# Side-chain chemistry at a pentapeptide repeat interface

A surface that mixes leucines, charged side chains and exposed backbone poses a chemical problem: a binder has to cover the nonpolar groups without leaving the polar ones stranded. Here the surface belongs to a pentapeptide repeat-containing protein from Salmonella enterica, and the binder is an 82-residue minibinder. All structures and binding outcomes come from a structure prediction model, and none is measured experimentally.

Target sequence: MNSADLSKILEEHKVWITSMRESGSRANLRDANLRDANLCDADLRDANLRDADLRDANLCGANLRDADLRGANLRDANLCDANLCGADLRGADL

Starting binder: QIITYPGFNKKIVEIVISFLEKYKDRKSLRYTHEEVESFLKEVGVTDDVEYNSVVALVLFAQKEKSIEAAFKFLRDYLKKLN

Predicted complex (target, then binder):
Amino acid sequence: MNSADLSKILEEHKVWITSMRESGSRANLRDANLRDANLCDADLRDANLRDADLRDANLCGANLRDADLRGANLRDANLCDANLCGADLRGADL
Amino acid sequence: QIITYPGFNKKIVEIVISFLEKYKDRKSLRYTHEEVESFLKEVGVTDDVEYNSVVALVLFAQKEKSIEAAFKFLRDYLKKLN
């Protein structure tokens, strides 16, 4: 997935969160190829990251509260200062 | 790096220490979800919240420079919970 497509998904997701789910779209990154992606400080609350490839991704400071990370590949991801409270991590690769 | 996480109670921290002790002889801190799942079945953890807390804490411990640093991180964290 290229950075322009990711930025658009994240912009729509931010609108979805800040509008209390009335406009924008919940990020659907299920099965996404996010290897090496820059997600530093990204707001991914409640995002769908099921089975996403996050290998080597920069998630430093990312807000992943209540995100769906089932089956996601988090190997070598940078999670410094990330918020994983309530995230679903069943089946995630470490 | 991490200060406090509500799901990292004394039980969870002790489980992760035991998990790392089982694998202390390997050269890296890399673990598969199958290894974590198998260990949690062995110790009787069936609660999804506890499962996710264990995986999250393993992810944070995994960022330490060595297994010795990972143990120090976890034992220091455990002391904060007392």
């Amino acid at each position: 997935m290229n950075s322009a497509d990711l930025s658009k998904i994240l912009e729509e997701h931010k609108v979805w969160i800040t509008s209390m789910r009335e406009s924008g779209s919940r990020a659907n990154l299920r099965d996404a190829n996010l290897r090496d992606a820059n997600l530093c400080d990204a707001d991914l609350r409640d995002a769908n990251l099921r089975d996403a490839d996050l290998r080597d991704a920069n998630l430093c400071g990312a807000n992943l509260r209540d995100a769906d990370l089932r089956g996601a590949n988090l190997r070598d991801a940078n999670l410094c200062d990330a918020n994983l409270c309530g995230a679903d991590l069943r089946g995630a690769d470490l | 790096q991490i200060i406090t996480y509500p799901g990292f109670n004394k039980k969870i921290v002790e489980i992760v220490i035991s998990f790392l002790e089982k694998y202390k002889d390997r050269k890296s801190l890399r673990y598969t979800h199958e290894e974590v799942e198998s260990f949690l079945k062995e110790v009787g953890v069936t609660d999804d919240v506890e499962y996710n807390s264990v995986v999250a804490l393993v992810l944070f411990a995994q960022k330490e420079k060595s297994i010795e640093a990972a143990f120090k991180f976890l034992r220091d964290y455990l002391k904060k919970l007392n």

Each trial makes one substitution in the best design so far and is compared with that design.

## Helix 2 and the target's Asp93

Benchmarked against the starting design, the His33Tyr variant ranks lower for predicted binding. The binder's His33, in helix 2, lies against the target's Gly91 and hydrogen-bonds to the Gly91 backbone and to Asp93. The tyrosine variant cannot be placed reliably, so its contacts are unknown, and histidine stays.

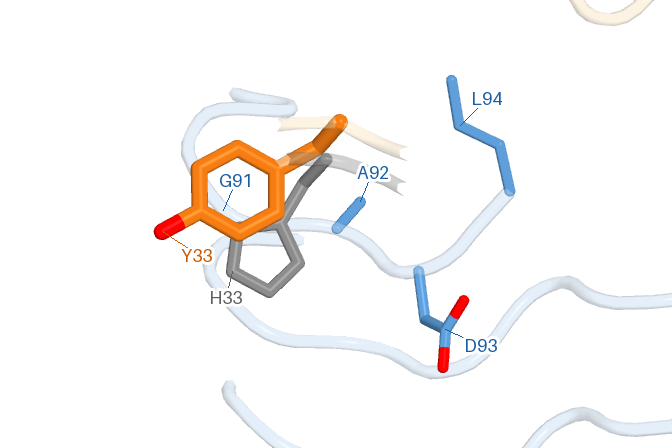
His33Tyr near the target's Gly91 and Asp93, with the old side chain in gray, the new one in orange and target residues in blue. Each close-up shows one of several predicted models, with close polar atoms joined by dashes; the text counts only contacts that most of the models share.

His33Leu in the binder weakens predicted binding to the target. This pose is also uncertain, but a leucine side chain cannot form histidine's hydrogen bonds. Together, the trials suggest that the position suits a compact polar ring, and His33 is retained.

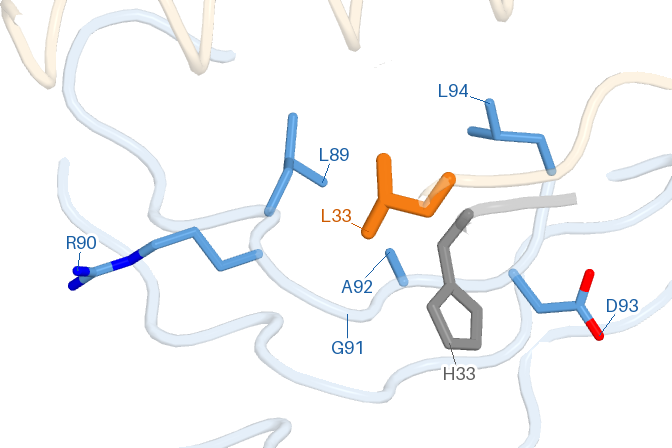
His33Leu beside the target's Gly91, Ala92 and Asp93.

## The N-terminal loop and the target's Cys85

With Tyr5Phe, predicted binding stays roughly where it was. The binder's Tyr5, a loop residue, rests on the target's Leu84 and Cys85 and hydrogen-bonds to the Leu84 backbone. Phenylalanine lacks the hydroxyl and touches only Cys85, so the Leu84 contacts appear dispensable. The starting design remains the reference.

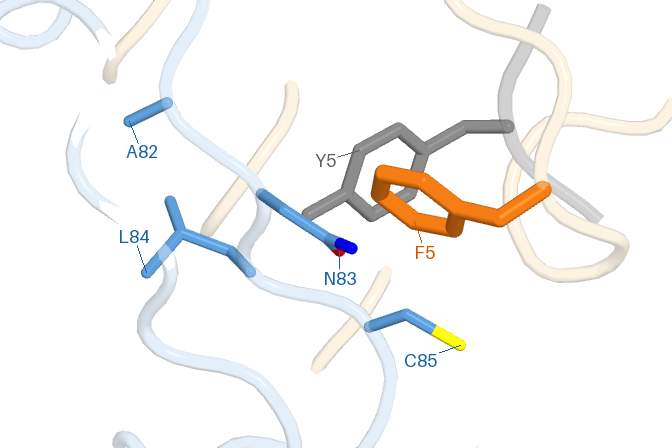
Tyr5Phe near the target's Leu84 and Cys85.

The Tyr5His variant's modelled grip on the target is about as tight as before. The smaller, more polar ring likewise keeps only the Cys85 contact, and it is not adopted.

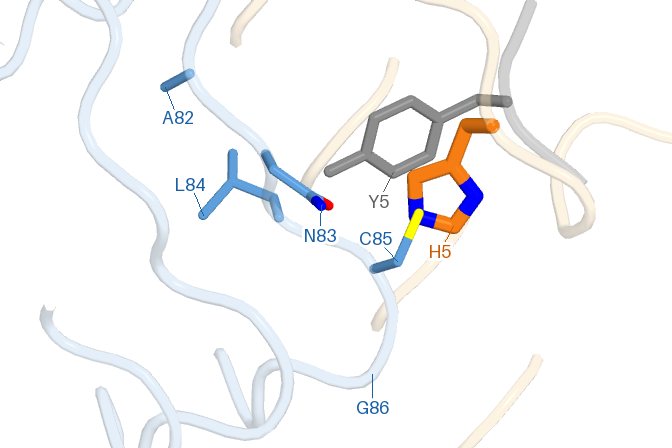
Tyr5His with target residues Ala82 through Gly86.

Under Tyr5Asn, predicted binding is better, and this variant becomes the best design so far. Asparagine also contacts only Cys85, while the binder's Val55 loses touch with the target's Leu94. These contacts do not explain the gain, although a small amide may fit beside the target's backbone more easily than any of the rings.

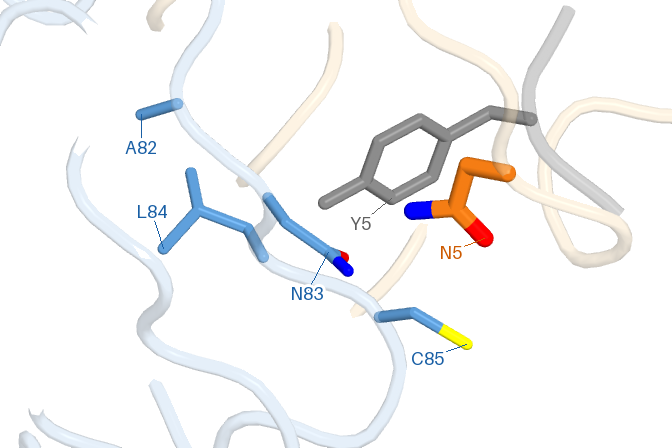
Tyr5Asn alongside the target's Asn83, Leu84 and Cys85.

## Helix 3 and the target's Leu79

The interaction made by the Lys63Gln variant is predicted to gain strength over the best design so far. The binder's Lys63, in helix 3, hydrogen-bonds to the backbone of the target's Ala77. Glutamine instead bonds to the Leu79 backbone and lies against that residue.

Elsewhere, the binder's Tyr31 gains a backbone-to-backbone hydrogen bond with the target's Leu94, and His33 engages Asp93 through both backbone and side chain. The shorter, neutral amide may let the whole binder sit more snugly. Gln63 is carried forward alongside Asn5.

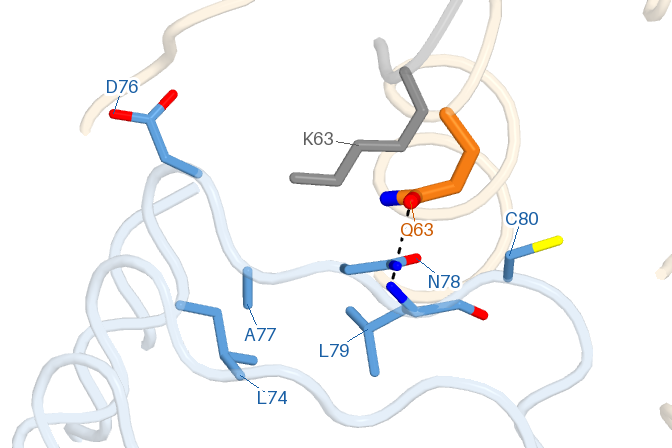
Lys63Gln near the target's Ala77 and Leu79.

## Helix 2 beside the target's Gly91

Set against this updated design, His33Tyr ranks lower for predicted binding. Tyrosine preserves the contact with the target's Gly91 but loses both the backbone and side-chain hydrogen bonds to Asp93. The longer ring probably cannot present its polar group where histidine does, and the substitution is dropped.

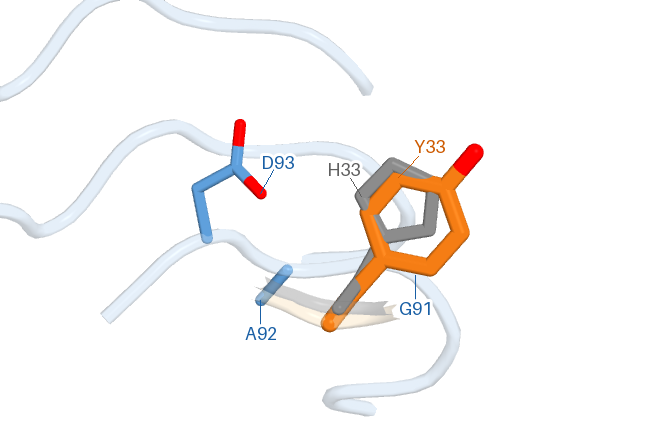
His33Tyr with the target's Gly91, Ala92 and Asp93.

## Helix 3 along the target's Leu84 to Leu94

Asn52Glu in the binder greatly weakens predicted binding. Asn52, in helix 3, sits against the target's Asp88 and hydrogen-bonds to the backbone of Leu89 and Arg90. No dependable pose emerges for glutamate, which is longer, cannot donate a hydrogen bond and would bring negative charge near Asp88. Asparagine stays.

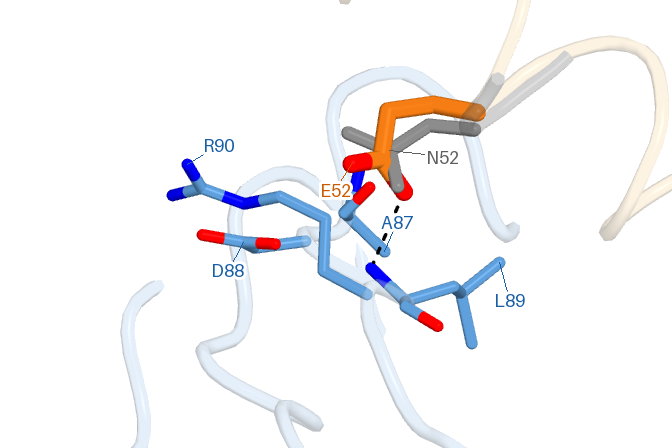
Asn52Glu near the target's Asp88, Leu89 and Arg90.

With Asn52Gln, predicted binding goes down sharply, and the variant is set aside. Glutamine touches and hydrogen-bonds to the target's Asp88 and Leu89, but loses the Arg90 backbone bond. The binder's Gln63 gains a bond to the Ala77 backbone, while Arg30 leaves the target's Arg75, and the backbone bonds from Tyr31 to Leu94 and His33 to Asp93 disappear.

Since both the neutral and the charged replacement fare badly, their extra methylene is the likely common cause. It may shift the binder enough to disturb distant contacts.

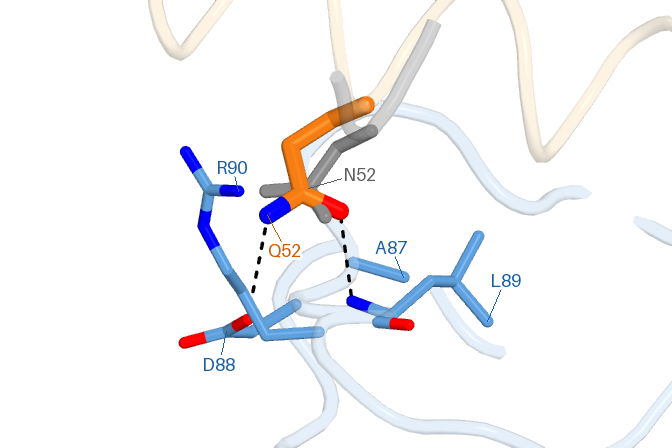
Asn52Gln with target residues Ala87 through Arg90.

The Gln62Glu variant's computed grip is far looser than before, so Gln62 is kept. This helix 3 residue rests on the target's Leu94, which glutamate only grazes. The binder's Arg30, Tyr31 and His33 lose the same contacts as in the preceding trial. The side chains are similar in size, which points to charge: Leu94 ends the modelled target chain, and its terminal carboxylate may repel glutamate.

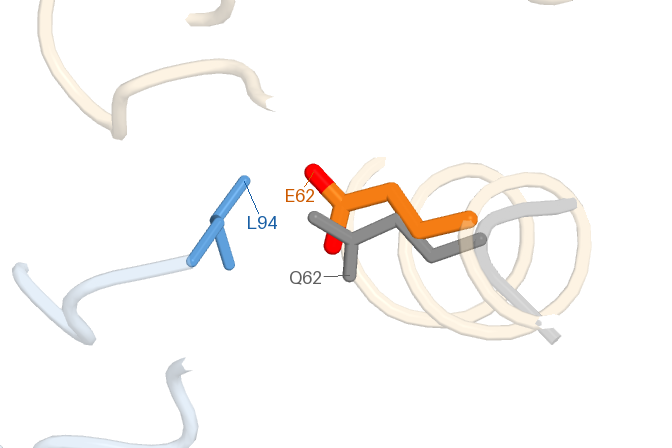
Gln62Glu beside the target's Leu94.

Under Phe60Ile, predicted binding is worse. The binder's Phe60, also in helix 3, covers the target's Leu84, whereas isoleucine makes no lasting contact with the target. The neighboring Leu59 picks up Leu84, apparently without making up the loss. The ring's reach seems to matter, and phenylalanine stays.

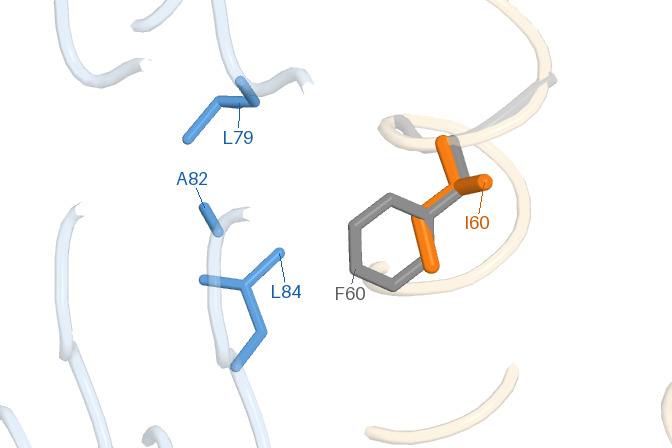
Phe60Ile near the target's Leu79, Ala82 and Leu84.

## The binder's N-terminus

The interaction made by the Gln1Thr variant is predicted to keep roughly the strength of the best design so far. The binder's Gln1 lies against the target's Cys80, which the shorter threonine hardly reaches. This chain-end contact probably contributes little, and the substitution is not adopted.

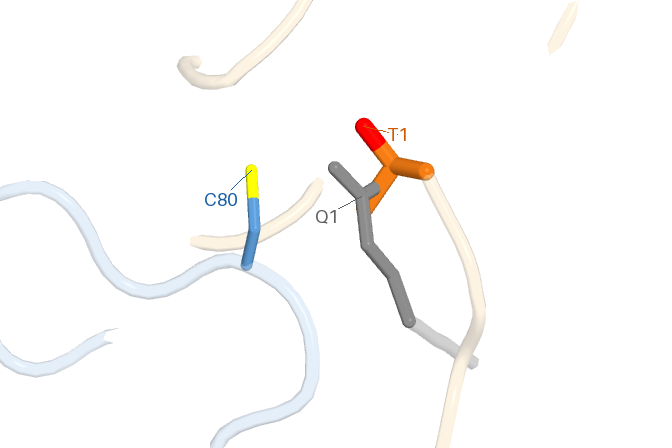
Gln1Thr near the target's Cys80, with the old binder superimposed on the new pose.

## Helix 3 opposite the target's Leu79 and Leu84

Compared with the best design so far, Gln63Trp ranks far lower for predicted binding. Tryptophan lies on the target's Ala77 and Asn78, giving up glutamine's packing and backbone hydrogen bond at Leu79. Neither lysine nor tryptophan engages Leu79, which suggests that this contact underlies the preference for glutamine. Gln63 remains.

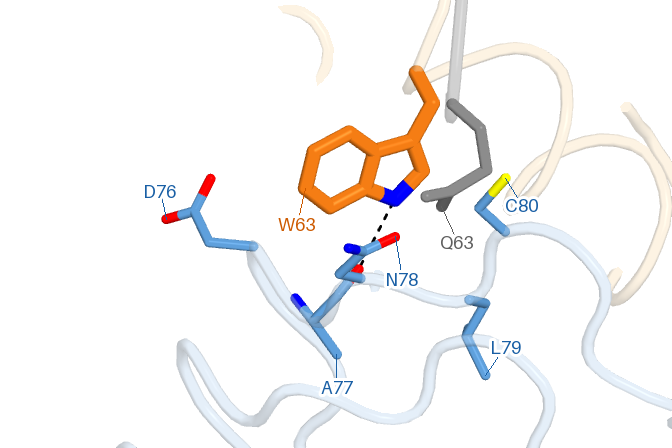
Gln63Trp with the target's Ala77, Asn78 and Leu79.

Ala56Glu in the binder weakens modelled binding and is discarded. Both side chains touch the target's Leu84 from helix 3, but with glutamate the binder's Asn52 no longer rests on Asp88. A larger, charged group is probably costly to accommodate against leucine, where a methyl group suffices.

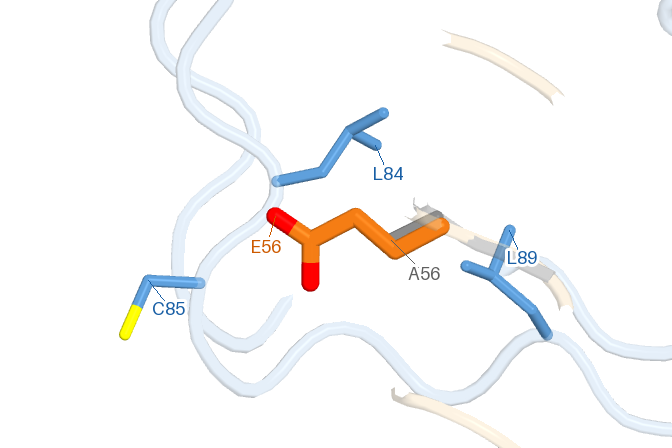
Ala56Glu near the target's Leu84, Cys85 and Leu89.

## The N-terminal loop and the target's Asp81

With Thr4Lys, predicted binding goes up. The binder's Thr4, a loop residue, has no persistent contact with the target. Lysine lies along the target's Asp81 and Asn83 and hydrogen-bonds to the Asp81 backbone, although the binder's Arg30 stops packing against Arg75. Greater reach probably accounts for the gain. Positive charge may also suit this aspartate-rich surface, but lysine shows no salt bridge. Lys4 joins Asn5 and Gln63 in the best design so far.

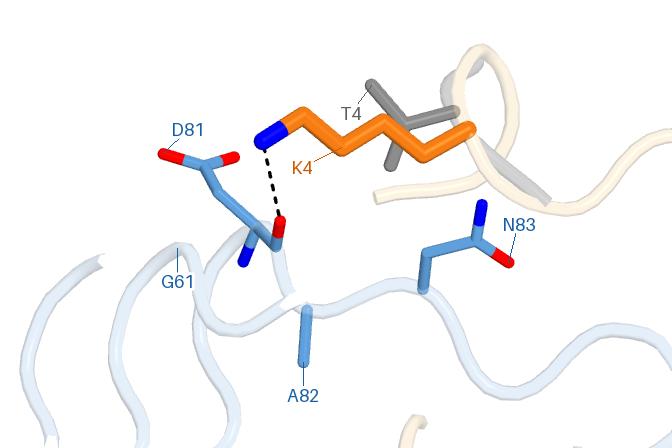
Thr4Lys beside the target's Asp81, Ala82 and Asn83.

## Helix 2 and the target's C-terminal residues

In this background, the His33Tyr variant's predicted grip is much looser than before. Tyrosine contacts the target's Arg90 and Gly91 but forfeits the hydrogen bond to Asp93. The binder's Tyr31 also loses its backbone bond to the target's Leu94, and Val58 loses its packing there. The added bulk seems to unsettle this end of the interface, and histidine is retained.

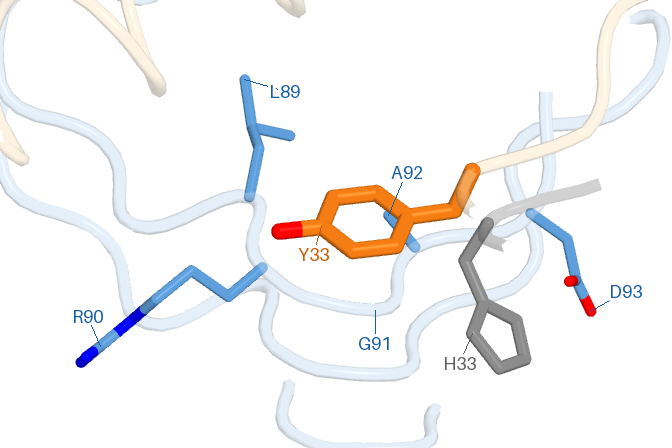
His33Tyr near the target's Arg90, Gly91 and Asp93.

## What the target wants from a binder

The best design overall carries Thr4Lys, Tyr5Asn and Lys63Gln. Its predicted binding is far better than that of the starting design, and its interface is modelled with confidence.

Final binder: QIIKNPGFNKKIVEIVISFLEKYKDRKSLRYTHEEVESFLKEVGVTDDVEYNSVVALVLFAQQEKSIEAAFKFLRDYLKKLN

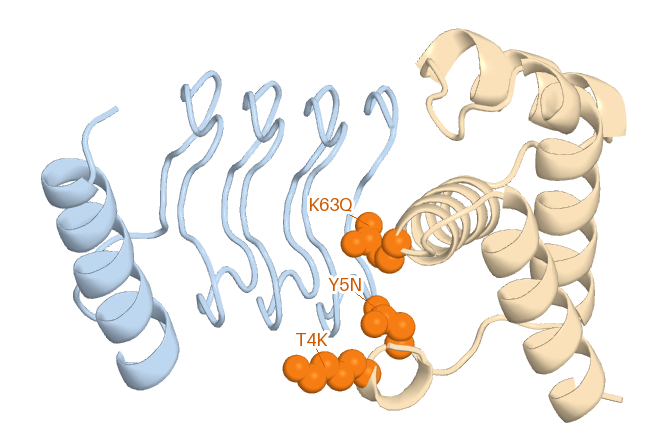
The final complex, with the target in pale blue, the binder in pale orange and the substituted side chains as orange spheres.

The predictions favor a nonpolar face on helix 3. The binder's Val55, Ala56, Val58, Leu59 and Phe60 together cover the target's Leu74, Leu79, Leu84, Leu89 and Leu94. Of these binder positions only 56 and 60 are tested, and they favor a small side chain and an aromatic ring, respectively.

Around this face, the predictions favor polar groups of the right length, often paired with the target's backbone. The binder's Asn52 bonds to the backbone at Leu89, Gln63 at Leu79 and Lys4 at Asp81. In the final model, Asn5 also bonds to the backbone of Ala82, Leu84 and Cys85, contacts not seen when it is first introduced. His33 pairs with the target's Asp93, and neutral Gln62 rests on Leu94. Salt bridges from the binder's Arg30 to Asp76 and Asp48 to Arg90 are present but untested.

The predictions disfavor glutamate at binder positions 52, 56 and 62, even a slightly longer amide at 52, tryptophan at 63, isoleucine at 60, and tyrosine or leucine in place of His33.